The target is isoform 2 of fucose mutarotase.

Target sequence: MVALKGVPALLSPELLYALARMGHGDEIVLADLNFPASSICQCGPMEIRADGLGIPQLLEAVLKLLPLDTYVESPAAVMELVPSDKERGLQTPVWTEYESILRRAGCVRALAKIERFEFYERAKKAFAVVATGC

Starting nanobody, numbered sequentially along the chain: EVQLVESGGGLVQAGGSLRLSCAASGFTSDPDLMTWYRQAPGKEREWVAAIFGEDIIVYADSVKGRFTISRDNSKNTVYLQMNSLKPEDTAVYYCNVKTLNSRRRLNSYWGQGTQVTVSS

A model of the two together, with the target as the first chain:
């Protein structure tokens, strides 16, 4: 018999349900507004809505409930900038925030960066995709 | 046809207790996620307690230690025991049931709600 202690209402029952069902080696995707969450989820992952939440806030909360897999060299990854954005020098300060959150949760490795189409293919195999709308 | 019927609401003084029931019928498979929500006037609907699997239970911080969710599998009924009620618990309480379909989507079903009023 397992009972989680009280959690902030910002963590929805659907997200908590998904986290409780994830096994070792399962992955979860935290998606911003630009990610094709509905299309990807037609391929298998559970689609979870988290409208109104920012990814850093959500990542921090999830890591308190979902331990990182310590046997994987890069337990967390982000989608790489497309070449046109790199040519324009787009900055990604939020990646620094992700790394800080991951480090506080015990991750000593840098974020892996995965090319856009490779990221989509990996996401199709995830347990769930959380669409933040942000 | 899926139906959810809430009962047990009413008027109670602060510090009192109420027990809400949600009777579920018409499901072809066991529900995956059963949640109590509430909505106070002028506020957005918020969840307060959820039960999934056979005995995994979560509570929102605002009700932890005062509310207890439980289920009776033989009657397909979910309960919310509400103790130490406060005026801020005044709301319409809704039962929500989610079932996982073959495409791993959670289909959501709602009851009509039951009013809980806590007077000071």
């Amino acid at each position: 018999m397992v009972a989680l202690k009280g959690v902030p209402a910002l963590l929805s029952p659907e997200l908590l349900y998904a986290l409780a069902r994830m096994g070792h080696g399962d992955e979860i995707v935290l998606a911003d507004l630009n990610f094709p969450a509905s299309s990807i989820c037609q391929c298998g992952p559970m689609e979870i809505r988290a409208d109104g939440l920012g990814i850093p806030q959500l990542l921090e909360a999830v890591l308190k409930l979902l331990p990182l897999d310590t046997y994987v060299e890069s337990p967390a990854a982000v989608m790489e900038l497309v070449p046109s954005d790199k040519e324009r020098g787009l900055q990604t300060p939020v990646w620094t925030e992700y790394e800080s959150i991951l480090r506080r949760a015990g991750c000593v490795r840098a974020l892996a960066k995965i090319e856009r189409f490779e990221f989509y293919e990996r996401a199709k195999k995830a347990f769930a995709v959380v669409a933040t709308g942000c | 046809e899926v139906q959810l019927v809430e009962s047990g609401g009413g008027l109670v003084q602060a510090g009192g207790s109420l027990r809400l029931s949600c009777a579920a019928s018409g499901f072809t498979s066991d529900p995956d996620l059963m949640t109590w929500y509430r909505q106070a006037p002028g506020k957005e609907r918020e969840w307060v307690a959820a039960i999934f699997g056979e005995d995994i239970i979560v509570y929102a911080d605002s009700v932890k230690g005062r509310f207890t969710i439980s289920r009776d599998n033989s009657k397909n009924t979910v309960y919310l025991q509400m103790n130490s009620l406060k005026p801020e618990d005044t709301a319409v309480y809704y039962c929500n049931v989610k079932t996982l379909n073959s495409r791993r989507r959670l289909n959501s079903y709602w009851g009509q709600g039951t009013q809980v009023t806590v007077s000071s």

Every structure and outcome here reflects a computed view of the interface, not a laboratory measurement.

## Variant 1: R104K/R105Y

With R104K/R105Y in CDR3, the binder is predicted to bind more weakly than the starting design. Its Arg104 hydrogen-bonds to the backbone of target Gly44 and Phe127, and its Arg105 forms a salt bridge with target Glu47. Lysine offers fewer hydrogen-bond donors and tyrosine lacks the positive charge. Either could matter, but the variant cannot be placed reliably on the target.

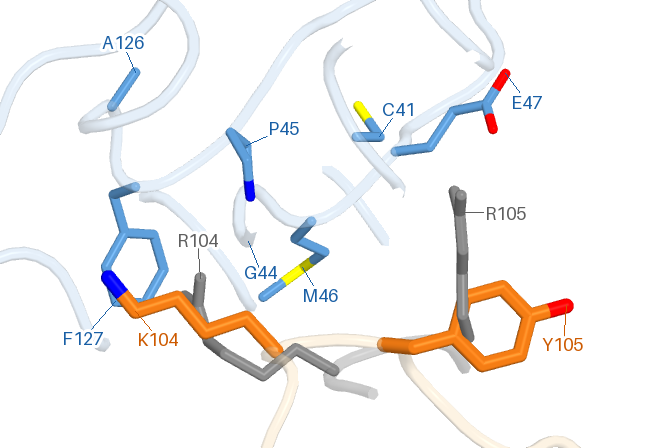
R104K/R105Y, with old side chains in gray, new ones in orange, and target residues including Gly44, Glu47 and Phe127 in blue. In every panel, a dashed line is a polar contact in that particular model; the text counts only contacts that most of the models share.

## Variant 2: F52R/D55Q

The CDR2 pair F52R/D55Q comes out far behind the starting design in the prediction. Binder Phe52 lies against Leu16, Tyr17 and Ala20 on a target helix, while binder Asp55 touches target Met1. A charged arginine probably suits that largely nonpolar helix face poorly, though the variant's position is uncertain and the changes are not separated.

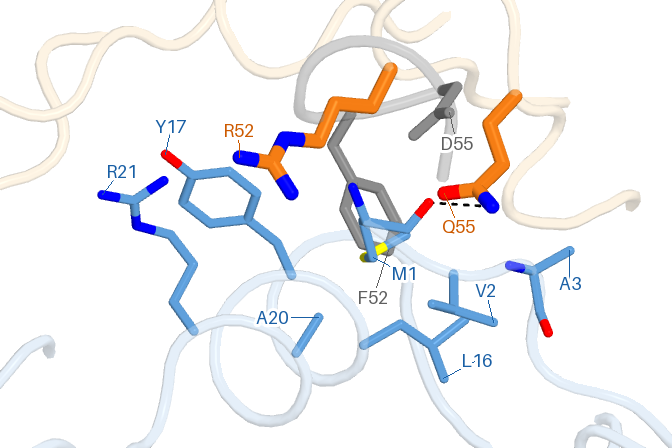
F52R/D55Q beside target Met1, Leu16, Tyr17 and Ala20.

## Variant 3: A50I/L106F

Combining A50I in CDR2 with L106F in CDR3 improves predicted binding, making this the best design so far. Binder Ile50 meets target Pro13 as alanine did, with more nonpolar surface to offer. Binder Phe106 keeps leucine's contacts with target Glu14 and Tyr17 and also reaches Met46.

Elsewhere, binder Tyr37 gains contact with target Pro13, while binder Asp32 loses its hydrogen bond to target Tyr17. Fuller packing around the helix is a plausible reason for the gain.

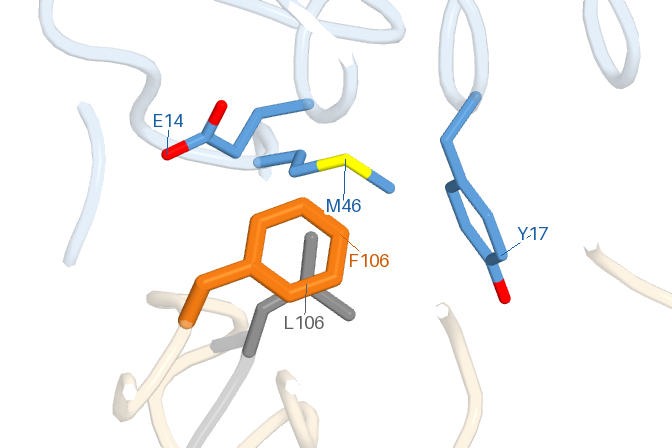
L106F with target Glu14, Tyr17 and Met46.

## Variant 4: L33V/K98S

Adding L33V in CDR1 and K98S in CDR3 gives a design that ranks higher, and both changes are carried forward. Binder Val33 still touches target Pro13 and Tyr17 but no longer reaches Glu14. Binder Ser98 hydrogen-bonds to that glutamate in place of lysine's salt bridge, and the bond from binder Asp32 to target Tyr17 returns. The smaller side chains may let the helix settle more comfortably against the binder.

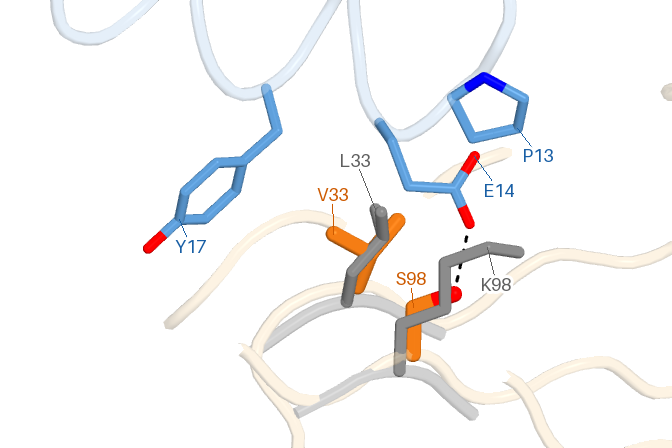
L33V/K98S around target Pro13, Glu14 and Tyr17.

## Variant 5: I50A/F106L

Predicted binding is sharply reduced when I50A/F106L is made in the best design so far. The reversal shrinks the side chain facing target Pro13 and removes the ring against target Glu14, Tyr17 and Met46. No dependable binding position emerges, which suggests that the design with Val33 and Ser98 relies on at least one of the larger residues.

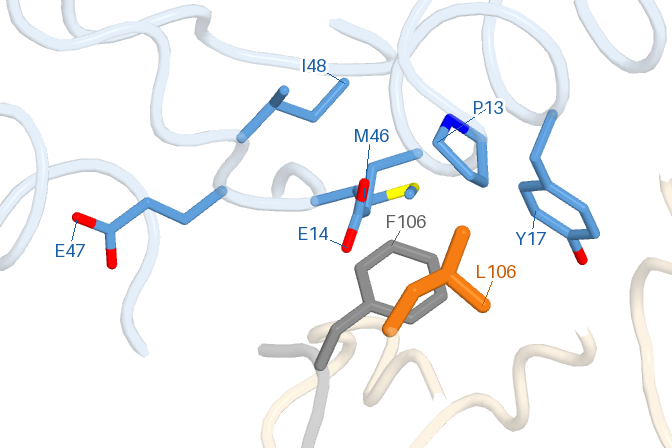
F106L near target Pro13, Glu14, Tyr17 and Met46.

## Variant 6: V33L/F106L

V33L/F106L ranks far lower than the best design so far. Binder Leu33 regains contact with target Glu14, while binder Ser98 loses its hold on that residue, hydrogen bond included. Binder Leu106 falls short of target Met46. The longer side chain at 33 may crowd the serine away from the glutamate, compounding the loss of the ring.

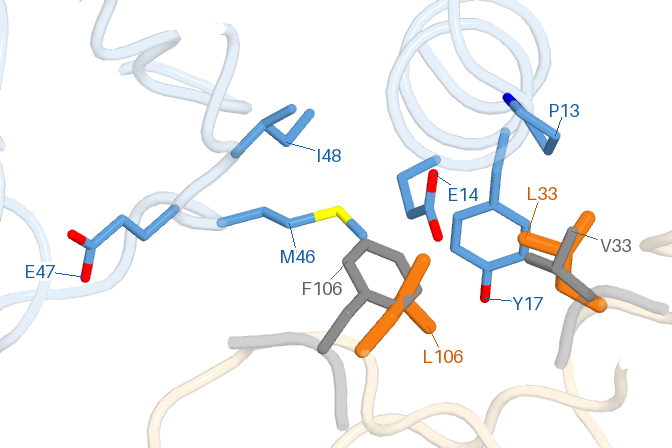
V33L/F106L with target Pro13, Glu14, Tyr17 and Met46.

## Variant 7: I57T

I57T in CDR2 leaves predicted binding essentially unchanged and is not kept. Binder Ile57 rests against target Met1, whereas threonine makes no lasting contact. This side-chain contact at the very start of the target chain appears to contribute little.

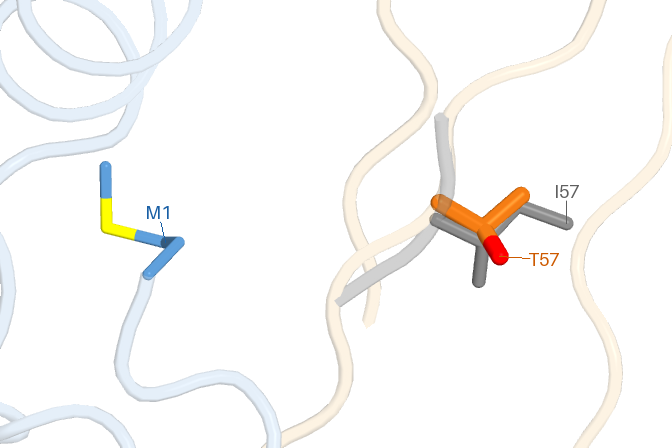
I57T next to target Met1.

## Variant 8: F106L

With F106L alone, the binder is predicted to bind more weakly, so Phe106 stays. Leucine still meets target Glu14 and Tyr17 but misses Met46. Binder Val33, Ser98 and Arg104 also lose packing against target Pro13, Glu14 and Met46, respectively, so the ring seems to support its neighbours.

The drop is smaller than in variants 5 and 6. This implies that binder Ile50 and Val33 each help as well, at least when position 106 is leucine.

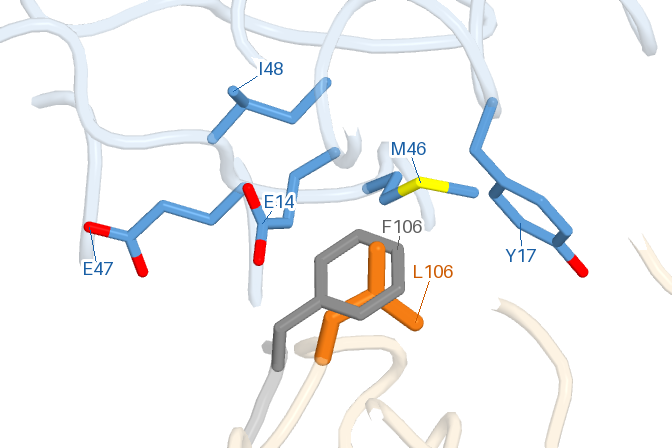
F106L beside target Glu14, Tyr17 and Met46 through Ile48.

## Variant 9: V58K/R105N

V58K in CDR2 together with R105N in CDR3 falls far behind in the prediction. Binder Val58 had lain against target Val7, and binder Arg105 had paired with target Glu47. The nanobody now docks differently, with its Lys58 just grazing target Leu65 and its Asn105 finding no stable partner. Adding charge at a nonpolar contact and removing it from a salt bridge could each be responsible.

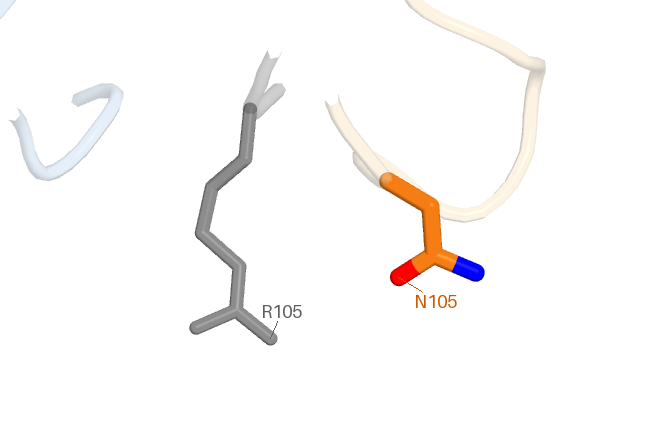
R105N, with the old binder laid onto the new pose and no target residue close enough to draw.

## Variant 10: F52V/F106R

The F52V/F106R variant is predicted to bind much more weakly than the best design so far. Both binder rings had touched target Tyr17, with Phe52 also against target Leu16 and Phe106 against target Glu14 and Met46. Valine may be too short, and arginine too polar despite the nearby glutamate. The modelled placement is too uncertain to distinguish these explanations.

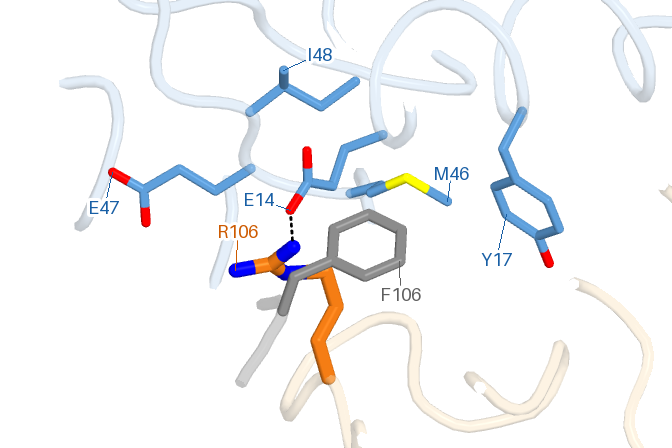
F106R among target Glu14, Tyr17, Met46 and Glu47.

## Variant 11: I50L/R104D

I50L/R104D greatly reduces predicted binding. The binder shifts, and its Leu50 only brushes target Leu16 and Ala20, whereas isoleucine sat against Pro13. Binder Arg104 had hydrogen-bonded to the backbone of target Gly44 and Glu47 and touched Met46, but aspartate holds no consistent contact. Repulsion from target Glu47 is one possible cause, and leucine's different branching is another.

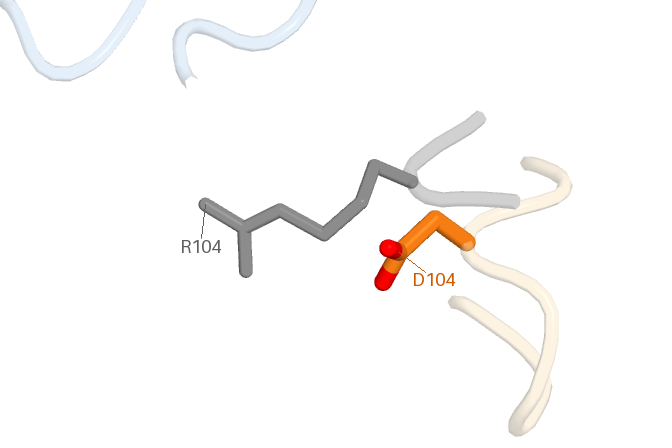
R104D, with the old binder overlaid on the new pose and no target residue near enough to show.

## Variant 12: D32L

D32L in CDR1 ranks about level with the best design so far, which keeps Asp32. Leucine stays against target Tyr17 but cannot make aspartate's hydrogen bond. Meanwhile, binder Phe52 reaches target Ala20 and binder Asp55 forms a salt bridge with target Arg21. Either the lost bond matters little or these gains offset it.

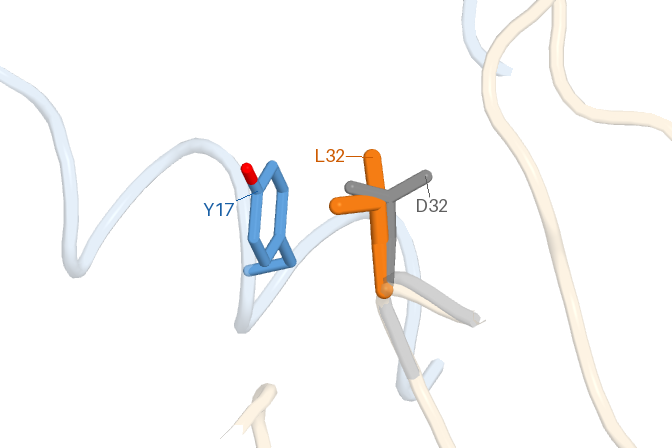
D32L beside target Tyr17.

## Variant 13: R104H/S108N

Predicted binding holds roughly steady with R104H/S108N in CDR3, and neither change is adopted. Binder His104 retains the backbone-to-backbone hydrogen bond with target Glu47, touches Gly44 and Pro45, and bonds to the backbone of Cys41 instead of Gly44. Binder Asn108 hydrogen-bonds to target Glu14, which serine had hardly reached. The added bond brings no evident net benefit in this pairing.

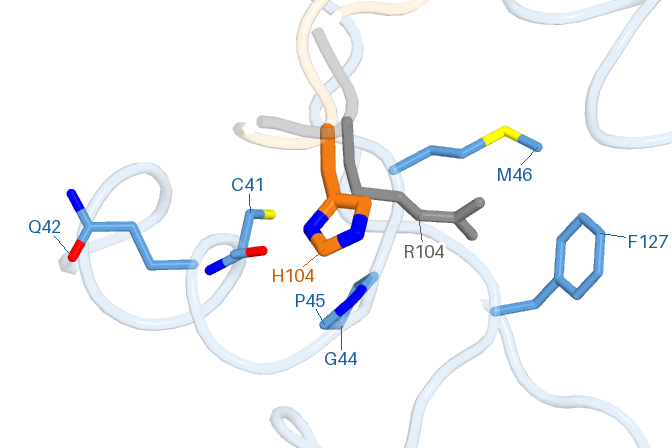
R104H near target Cys41, Gly44, Pro45 and Met46.

## Variant 14: T35S/R104Q

T35S in CDR1 with R104Q in CDR3 comes out about even in the prediction, so the best design so far stands. Without threonine's methyl group, binder Ser35 only skims target Pro13. Binder Gln104 preserves the hydrogen bonds to the backbone of target Gly44 and Glu47, and touches Pro45 in place of Met46. Together with variant 13, this suggests that backbone bonding matters more than positive charge at position 104.

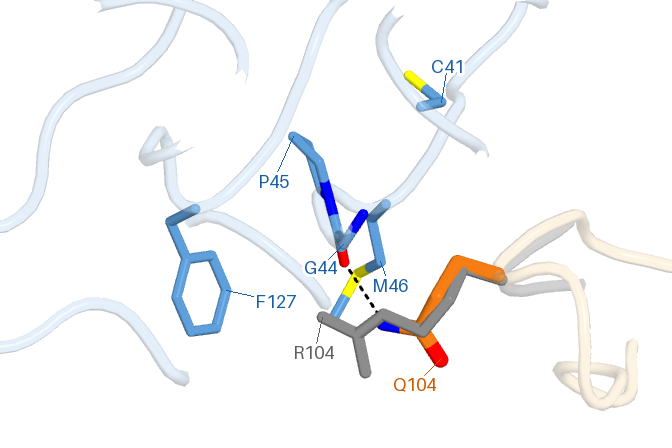
R104Q with target Gly44, Pro45 and Met46.

## Variant 15: F52L

With F52L in CDR2, the binder is predicted to bind more tightly, and the change is kept. Binder Leu52 meets target Leu16 and Tyr17 just as phenylalanine did, while binder Trp47 loses contact with target Leu16. These contacts do not explain the gain. Leucine may simply fit the helix better while offering more reach than valine and avoiding arginine's charge.

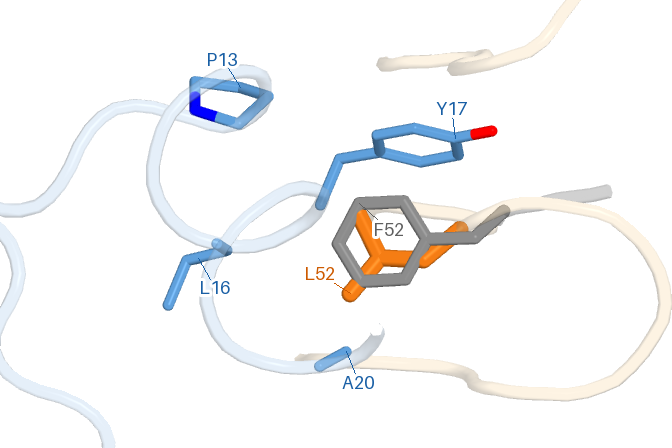
F52L against target Pro13, Leu16, Tyr17 and Ala20.

## What the predictions favor

The overall best design is variant 15, which carries L33V/A50I/F52L/K98S/L106F. It ranks far higher than the start, and its interface is predicted with confidence.

Final sequence: EVQLVESGGGLVQAGGSLRLSCAASGFTSDPDVMTWYRQAPGKEREWVAIILGEDIIVYADSVKGRFTISRDNSKNTVYLQMNSLKPEDTAVYYCNVSTLNSRRRFNSYWGQGTQVTVSS

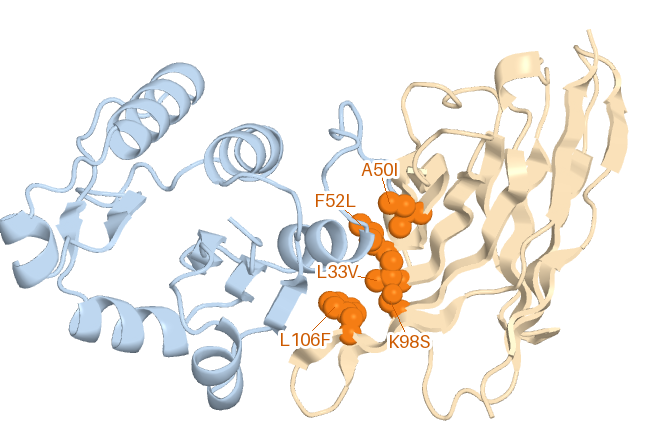
The whole final complex, with the target in pale blue, the binder in pale orange, and side chains that differ from the start as orange spheres.

The predictions favor a snug, mostly nonpolar surface around the target helix from Pro13 to Tyr17. Binder Val33, Thr35 and Ile50 gather around target Pro13 with framework Tyr37 and Trp47, and binder Leu52 covers target Leu16 and Tyr17. Single changes give the clearest evidence: leucine is preferred to phenylalanine at binder position 52, and the reverse holds at 106. Support for Ile50 and Val33 is less direct. Binder Ser98 gives target Glu14 a small polar partner, though its effect is never isolated.

On one side of this core, CDR2 pairs its backbone with target Val2 and Leu4, and nonpolar binder Val58 meets target Leu4 and Val7. On the other, CDR3 engages target Gly44 through Glu47. Here arginine, histidine and glutamine all appear able to bond to the target backbone from binder position 104. Binder Arg105 looks worth keeping for its salt bridge, although it is only ever replaced alongside another change. Binder positions 32, 35, 57 and 108 tolerate the changes tried.

The predictions disfavor leucine at 106. On the weaker evidence of paired changes, they also argue against positive charge at 52, 58 or 106, aspartate at 104, valine at 52, and alanine or leucine at 50.